Side-chain substitutions in a nanobody against an Actinomycetes aldo/keto reductase

Target, the aldo/keto reductase: MALWLCGGHHTVPQEETVEAFAGLVAEGTAGLLGVSNQAMWRVERARALAAAAGLPGYEVLQYQHSHLRPRLDVPSELFPDGSLGHAGPELLGYLRAEPVLTLVACSPLLAGAYVRQDKPLPADYDHPGTPARLAVPRDVARETGATVNQVVLAWQLGGRAPIVPLAGASSTAQLEENLSAVDLELTADQRDRLDGAH

Starting nanobody (both chains numbered sequentially): EVQLVESGGGLVQTGGSLRLSCTASGSINSFLLIGWYRQVPGTQYELVAGIILETRLWYEDSVKGRFTISRDNAKNTLYLQMNSLKPEDTGMYYCAGISSETLRRSWGQGTQVTVSS

In silico complex, binder last:
């Protein structure tokens, strides 16, 4: 259920999507869906329409979110308006401006690509900006004695907005590594460098 | 779906303390995020303090060092210890959680906290 929503379907016109949401609310089934793969202006419009109708709006955003940024020049059949399934700077700014919202972050560790040399970066992340950006969490990992995975998770968990990373684990060692990230506290300098990376 | 019931609100003078309790009808560990939201009249709800993934404590900047979130798993109860209260902490406080199974947020009914100057 939750994992399915991260992959979402988004070919429905904006007005039909809001109308479908309002219909689910009116039928008493609305709180069943988070929103994913929508531009924040569409999410805000839907929330405004729900409020004007006296109905609850979206409260949970379900988007892919990691420290690296995907390239924007590859069309997606699931995201006709670009790479809308990812939490970019615009979504993160919206999240901070709308305190009721929570982001559930999908694929926070890019299936191991941060730490395993035998795991290639997904094609969306194979672009000229990635090496410089990746150096930042690697430097922070060295400074803290943590793994790069732990730094990425701690960065998501410790931000000014509530973000819940959904990190998978295929072994006990991976699970223990991910759980240890909850104890990692980044300094303000480390957080600023991670936030400011290009 | 898990029901959440808050208690412990009230009137307190500036500098005072309150402890809020939230009792769940089921396991409190069934939530990806469970915490305390507050609403000052005329504003949006905001997360004040939360527990993410059962272990990571999260606090809004204005309450860090003054508020402490905790839980008792045996009693399925979430607590918020509020110290050094200020008039701007006045508001309706809600216990709420995002279910790990449905990703729906469940809300309690709220408990009023009023801090007199």
């Amino acid at each position: 259920m939750a994992l399915w929503l991260c992959g979402g379907h988004h070919t429905v016109p904006q007005e039909e999507t809001v109308e479908a949401f309002a219909g689910l609310v009116a039928e008493g089934t609305a709180g069943l869906l988070g929103v994913s793969n929508q531009a924040m202006w569409r999410v805000e419009r839907a929330r405004a329409l729900a409020a004007a109708a006296g109905l609850p709006g979206y409260e949970v955003l379900q988007y892919q979110h990691s420290h690296l940024r995907p390239r924007l020049d590859v069309p997606s059949e699931l995201f006709p308006d670009g790479s809308l399934g990812h939490a970019g700077p615009e979504l993160l700014g919206y999240l901070r401006a709308e305190p009721v919202l929570t982001l559930v972050a999908c694929s926070p560790l890019l299936a191991g690509a941060y730490v395993r040399q035998d795991k290639p970066l997904p094609a969306d992340y194979d672009h000229p900006g990635t090496p410089a950006r990746l150096a930042v969490p690697r430097d922070v990992a060295r400074e803290t004695g943590a793994t790069v995975n732990q730094v990425v998770l701690a960065w998501q968990l410790g931000g000014r907005a509530p973000i819940v990373p959904l990190a998978g684990a295929s072994s006990t060692a991976q699970l223990e590594e991910n759980l240890s990230a909850v104890d990692l506290e980044l300094t303000a300098d480390q957080r600023d460098r991670l936030d400011g990376a290009h | 779906e898990v029901q959440l019931v808050e208690s412990g609100g009230g009137l307190v003078q500036t500098g005072g303390s309150l402890r809020l309790s939230c009792t769940a009808s089921g396991s409190i560990n069934s939530f990806l995020l469970i915490g305390w939201y507050r609403q000052v009249p005329g504003t949006q709800y905001e997360l004040v303090a939360g527990i993410i993934l059962e272990t990571r404590l999260w606090y809004e900047d204005s309450v860090k060092g003054r508020f402490t979130i905790s839980r008792d798993n045996a009693k399925n109860t979430l607590y918020l210890q509020m110290n050094s209260l200020k008039p701007e902490d006045t508001g309706m406080y809600y216990c709420a959680g995002i279910s790990s199974e449905t990703l729906r947020r469940s809300w309690g009914q709220g408990t009023q906290v009023t801090v007199s100057s």

Every structure and binding effect described here was computed, not measured.

Design 1. As a result of Ile98→Ala in CDR3, much predicted affinity was lost relative to the starting nanobody, which remained the reference. Ile98 had rested against Thr102 on a target strand, and the alanine variant could not be placed reliably on the target. Alanine keeps only a methyl group, so the substitution probably left a gap that isoleucine had filled.

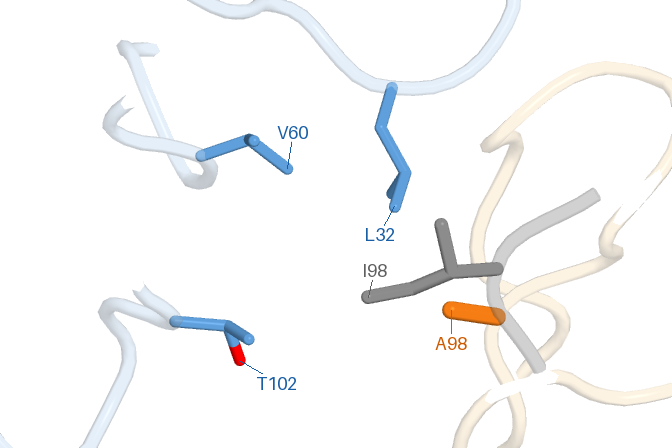
Ile98→Ala near target Leu32, Val60 and Thr102, with the old side chain in gray, the new one in orange and target residues in blue. Dashes in these pictures mark polar contacts in a single prediction; some don't hold up in repeat predictions, and the text doesn't count them.

Design 2. Predicted affinity after Trp58→Tyr in CDR2 stood far below that of the reference. Trp58 had hydrogen-bonded to the backbone of target Gly159 and covered Ala161 and Pro162 in the same loop. No convincing complex emerged with tyrosine. Its ring is smaller and its hydrogen-bond donor sits elsewhere, so it may have been unable to do both jobs.

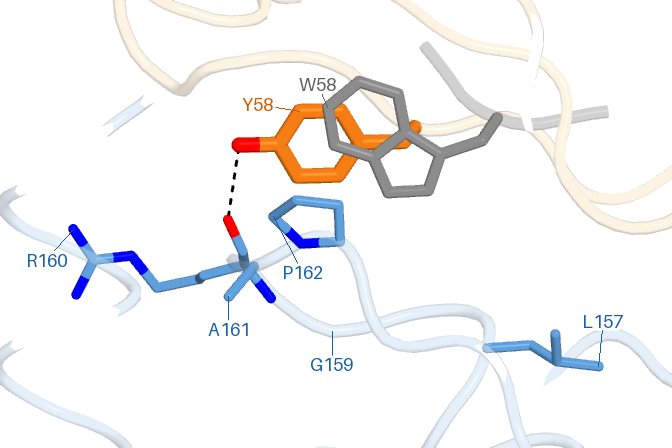
Trp58→Tyr beside target Leu157, Gly159, Arg160, Ala161 and Pro162.

Design 3. With Ile28→Leu + Leu32→Ile in CDR1, the binder was predicted to outperform the reference. Position 28 made no lasting target contact with either side chain. Position 32 exchanged target Leu166, in a loop, for Val164, on a strand. Elsewhere, binder Leu33 gained contact with target Thr102, and binder Arg104 with target Leu33. The change in branching may have seated CDR1 more closely, but neither substitution was tested alone. Both were carried into the new reference.

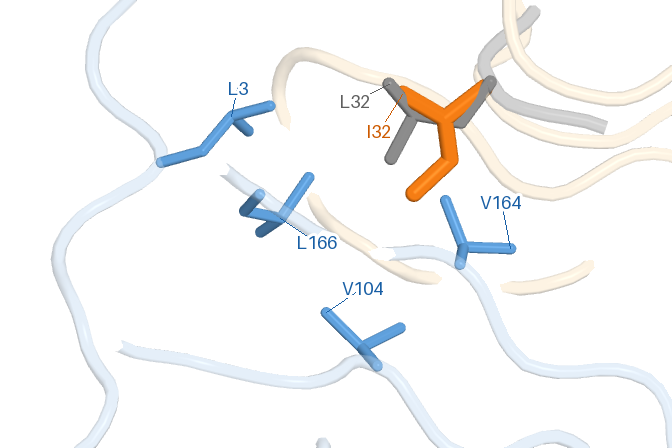
Leu32→Ile near target Val104, Val164 and Leu166.

Design 4. Upon Thr102→Trp in the binder's CDR3, the complex was predicted to form less readily. Neither side chain touched the target consistently, yet other contacts shifted. Binder Asp61 gained a salt bridge to target Arg160, and binder Arg105 met target Leu32. Meanwhile, binder Gln44 lost its hydrogen bond to target Glu98, and binder Tyr45 and Ile98 lost their packing against target Val100 and Val60, respectively. The bulky ring probably acted indirectly by disturbing the fit, and it was not kept.

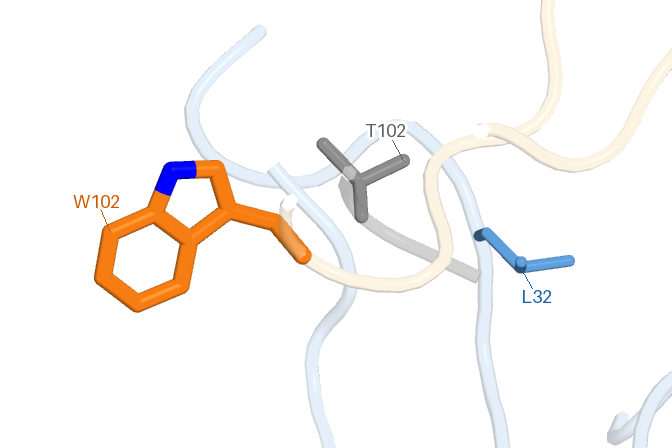
Binder Thr102→Trp, shown with target Leu32.

Design 5. After Ile32→Glu in CDR1, the computed affinity was much lower. Ile32 had lain against target Val164, whereas the glutamate variant had no dependable binding arrangement. A carboxylate gives up favorable contact with water when it is buried, and valine offers no charge or side-chain hydrogen bond in return. That mismatch was the likely cause.

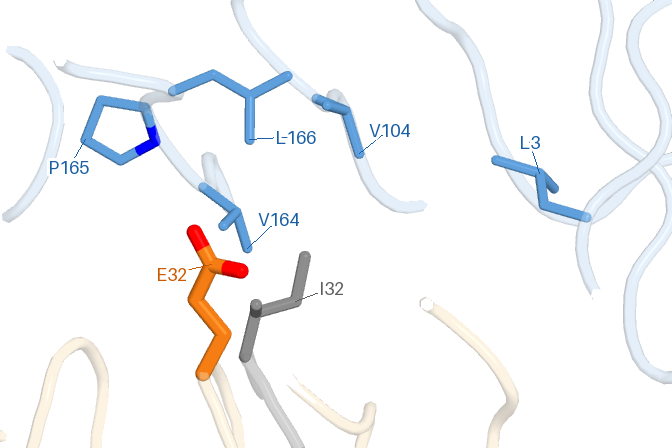
Ile32→Glu near target Val104, Val164, Pro165 and Leu166.

Design 6. The Leu103→Phe + Arg105→Gln variant, altered twice in CDR3, showed greatly reduced predicted binding. Leu103 had only grazed target Val60, Gln62 and Val104. Arg105 had formed a salt bridge with target Glu59 and hydrogen bonds to target Thr102 and the Val100 backbone. The variant's position on the target was unresolved. Neutral glutamine cannot form a salt bridge, and phenylalanine adds bulk, but this design could not separate the two effects.

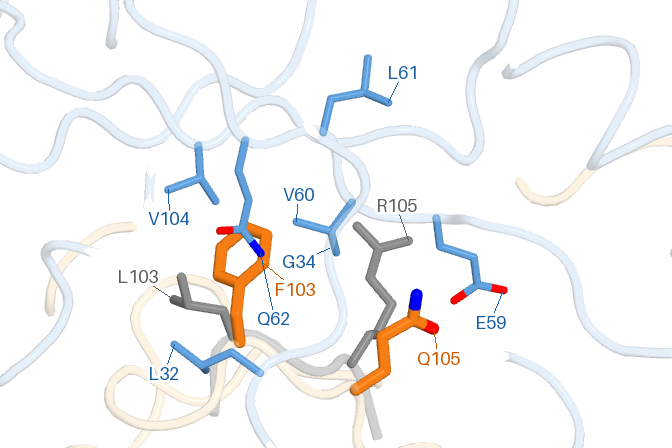
Leu103→Phe + Arg105→Gln, laid onto the reference pose near target Glu59, Val60, Gln62 and Val104.

Design 7. As a result of Ile52→Trp in CDR2 + Glu101→Ser in CDR3, predicted affinity fell sharply. Ile52 had packed against both target Leu157, on a helix, and Val164, while Glu101 had no persistent partner. Modelling gave no trustworthy complex for the variant. Crowding by the large indole ring was a plausible explanation, although the serine could also have contributed.

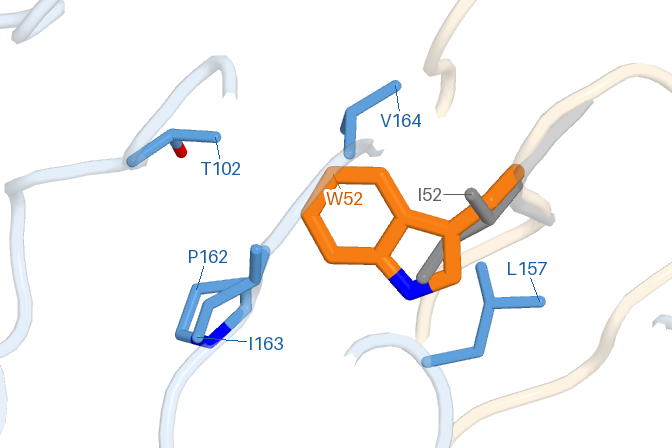
Ile52→Trp, laid onto the reference pose near target Leu157, Pro162, Ile163 and Val164.

Design 8. Computed affinity after Leu103→Phe alone stood far below that of the reference. Leucine had made only light contact with the strand residues Val60, Gln62 and Val104 of the target, yet phenylalanine left the binder without a reliable placement. Light contact need not mean spare room, and the rigid ring may not have fitted. This substitution was enough to account for the loss in design 6, leaving the effect of Arg105→Gln unknown.

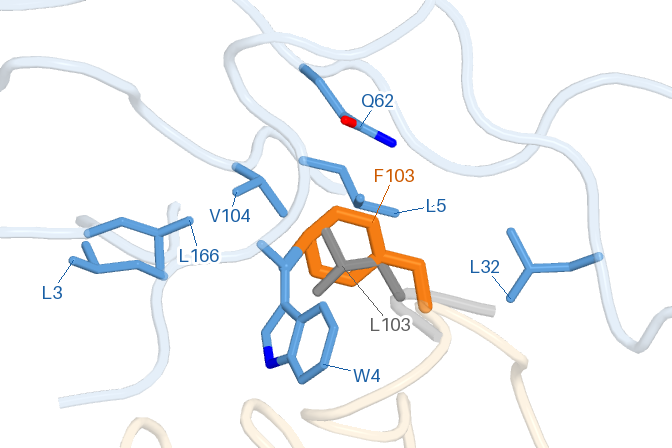
Leu103→Phe near target Trp4, Gln62, Val104 and Leu166.

Design 9. With Leu53→Met in CDR2, the binder was predicted to underperform the reference by a wide margin. Leu53 had sat against target Val164 and Pro165, and no well-defined complex was obtained with methionine. Both side chains are hydrophobic, but methionine is longer, unbranched and more flexible. The result suggested that this patch was sensitive to shape.

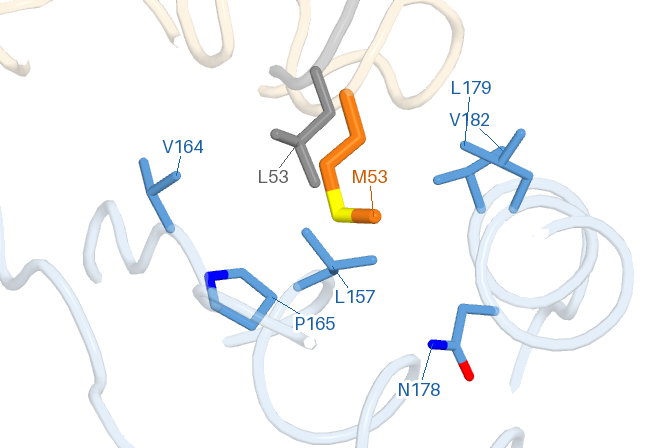
Leu53→Met near target Leu157, Val164, Pro165 and Val182.

Design 10. Upon Leu53→Ile, the complex was predicted to form far less readily. The variant could not be positioned with confidence, so nothing could be seen to replace leucine's contacts with target Val164 and Pro165. Isoleucine has the same atoms as leucine but branches nearer the backbone. Together with design 9, this implied a preference for leucine's particular geometry rather than for hydrophobicity alone.

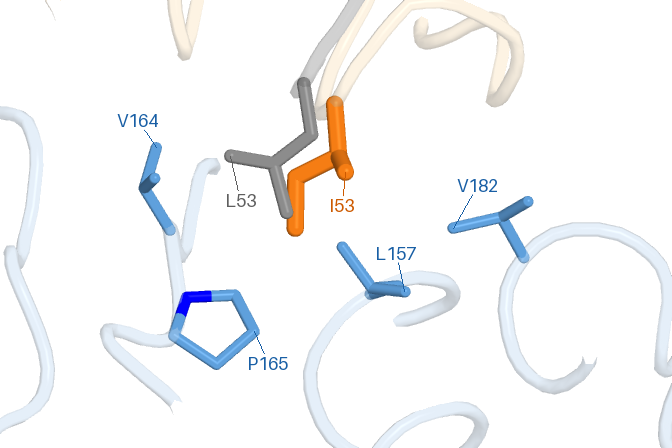
Leu53→Ile near target Leu157, Val164, Pro165 and Val182.

Design 11. After Arg105→Lys in CDR3, the predicted affinity was higher. Lysine preserved the salt bridge with target Glu59 and the hydrogen bond to the backbone of target Val100. It gave up the hydrogen bond to target Thr102 and additionally packed against Glu59. The slimmer side chain may have fitted better between these loop residues while supplying the same charge. Lys105 joined Leu28 and Ile32 in the reference.

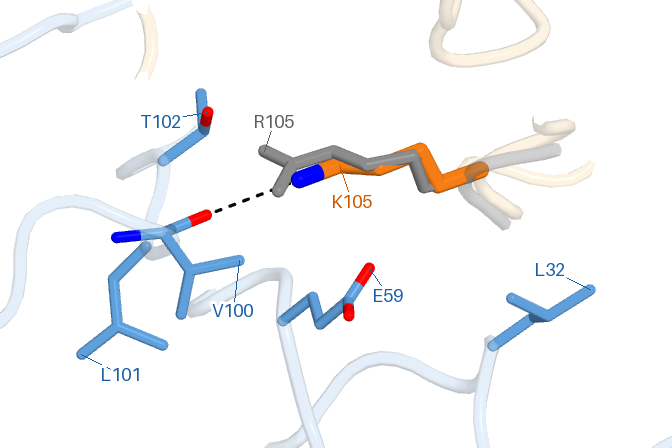
Arg105→Lys near target Glu59, Val100 and Thr102.

Design 12. The Leu33→His + Arg56→Lys variant, altered in CDR1 and CDR2, showed much weaker predicted binding. Binder Leu33 had rested on target Thr102. Arg56 had lain along target Leu157 and Val182, hydrogen-bonded to the Val182 and Leu184 backbones and formed a salt bridge with Glu185. No credible binding mode was found for the variant. Histidine is more polar than leucine, and lysine lacks arginine's broad, flat end, so either or both could have been responsible.

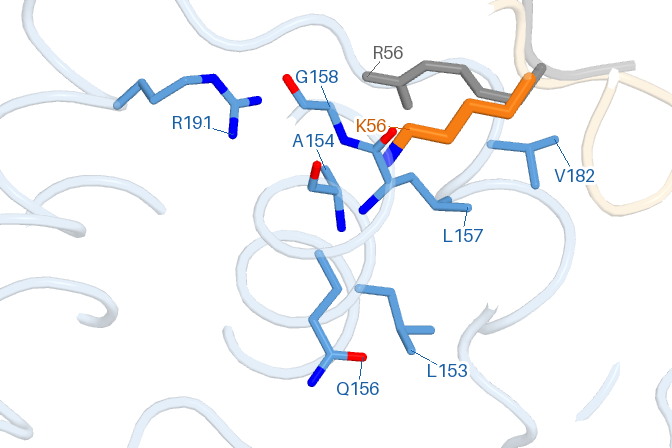
Arg56→Lys, laid onto the reference pose near target Leu157, Gly158 and Val182.

Design 13. As a result of Ser100→Leu in CDR3, a large amount of predicted affinity was lost. Serine had just brushed target Trp4, while leucine found no steady partner, and binder Leu103 lost its contact with target Gln62. The larger side chain may have shifted CDR3 while leaving a nonpolar group exposed. These modest contact changes did not fully explain the size of the loss.

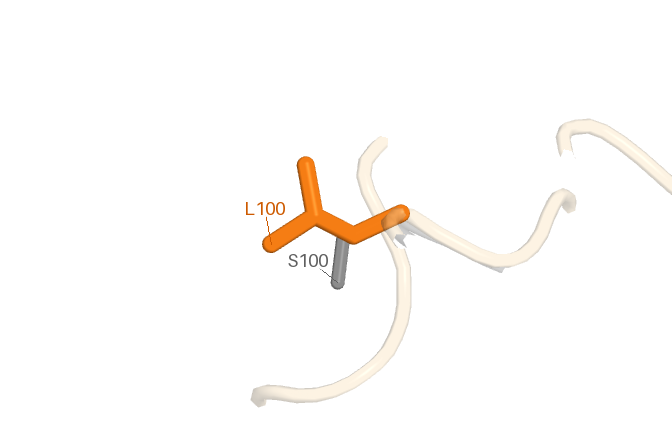
Ser100→Leu, with no target residue close enough to be drawn.

Design 14. Predicted affinity after Arg56→Tyr in CDR2 stood above that of the reference. Tyrosine retained the packing against target Leu157 and Val182, but neither the backbone hydrogen bonds nor the Glu185 salt bridge. Binder Trp58 also lost contact with target Arg160, so the gain was not explained by added contacts. An aromatic ring may have suited these nonpolar helix residues better, and polar bonds often yield little once the cost of displacing water is paid. Tyr56 was carried into the reference.

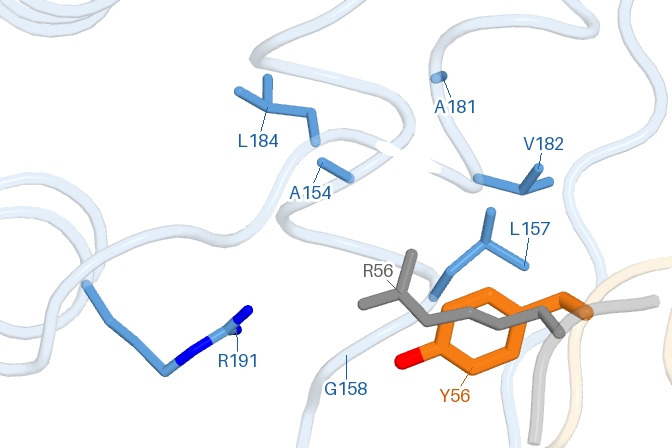
Arg56→Tyr near target Leu157, Val182 and Leu184.

Design 15. With Tyr56→Gln + Lys105→Arg in place, the binder was predicted to fall far short of the reference. Tyr56 had covered target Leu157 and Val182, and Lys105 had engaged target Glu59 and the Val100 backbone. The variant's placement was uncertain. Arg105 had supported a defined complex in design 3, which differed only in having arginine at position 56. Suspicion therefore fell mainly on glutamine, which offers less surface for packing than tyrosine or arginine.

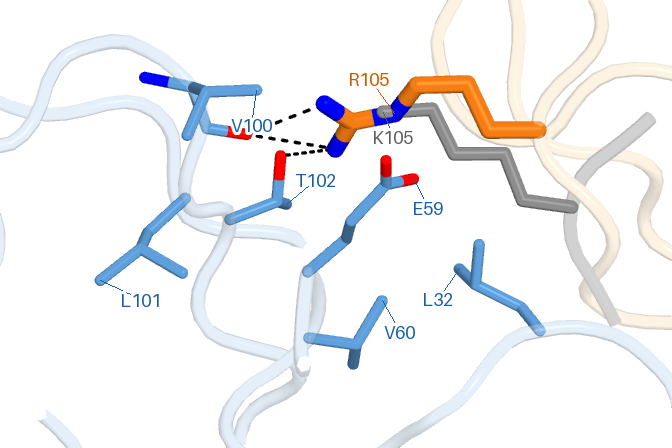
Lys105→Arg near target Glu59, Val100 and Thr102.

Design 16. Upon Tyr56→Arg + Glu101→Ser, the complex was predicted to form less readily. Arginine kept the packing on target Leu157 and Val182 and restored the backbone hydrogen bonds and the Glu185 salt bridge. Serine lost the faint contact that Glu101 had made with target Trp4, and binder Gln44 no longer touched target Pro99. The outcome agreed with a preference for tyrosine at position 56, though serine's share was unknown. Neither substitution was kept.

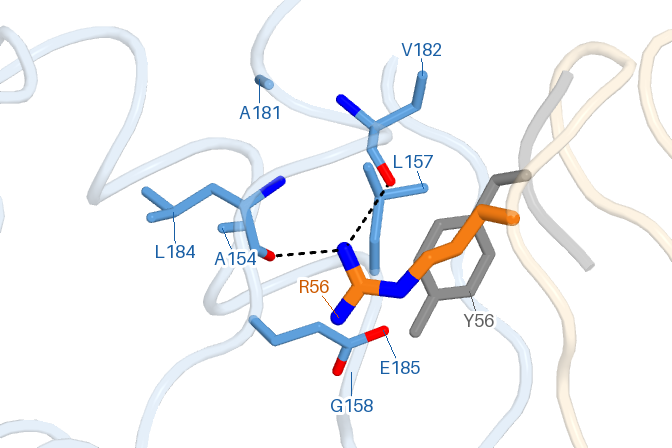
Tyr56→Arg near target Leu157, Val182, Leu184 and Glu185.

The best design overall was design 14, which carried Ile28→Leu + Leu32→Ile + Arg56→Tyr + Arg105→Lys. It was predicted to bind far better than the starting nanobody, and its interface was modelled with confidence.

Its sequence: EVQLVESGGGLVQTGGSLRLSCTASGSLNSFILIGWYRQVPGTQYELVAGIILETYLWYEDSVKGRFTISRDNAKNTLYLQMNSLKPEDTGMYYCAGISSETLRKSWGQGTQVTVSS

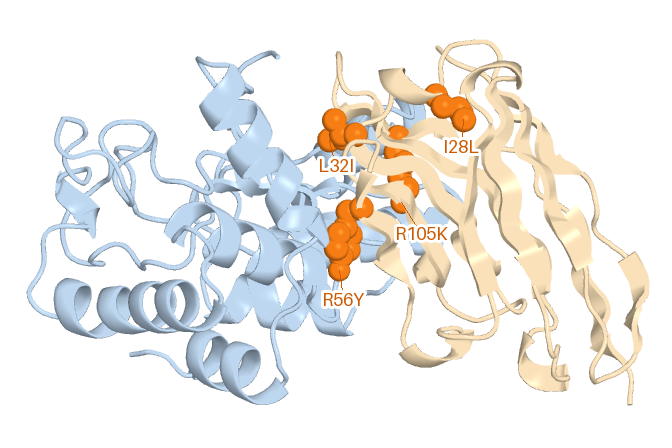
The whole final complex, with the target in pale blue, the binder in pale orange and the side chains that differ from the start as orange spheres.

The predictions favored closely fitted hydrophobic side chains on the target's nonpolar surface. Binder Ile32, Ile52 and Leu53 converged on target Val164, while binder Leu33 and Ile98 met target Thr102. Aromatic residues were favored in two places: Tyr56 against target Leu157 and Val182, and Trp58 over target Ala161 and Pro162, with a hydrogen bond to the Gly159 backbone. At position 105, the predictions preferred lysine to arginine for engaging target Glu59 and the Val100 backbone. The framework also contributed through residues that were never varied: Tyr45 made a backbone hydrogen bond with target Val100, Gln44 and Glu46 met target Pro99, Leu47 met target Pro162, and Trp107 hydrogen-bonded to target Glu59.

The predictions disfavored a negative charge at binder position 32, smaller side chains at 58 and 98, and even close relatives of leucine at 53. They also argued against added bulk at binder positions 100, 102 and 103 in CDR3, however slight the existing contact. Overall, they favored a matching shape over extra size or extra polar bonds.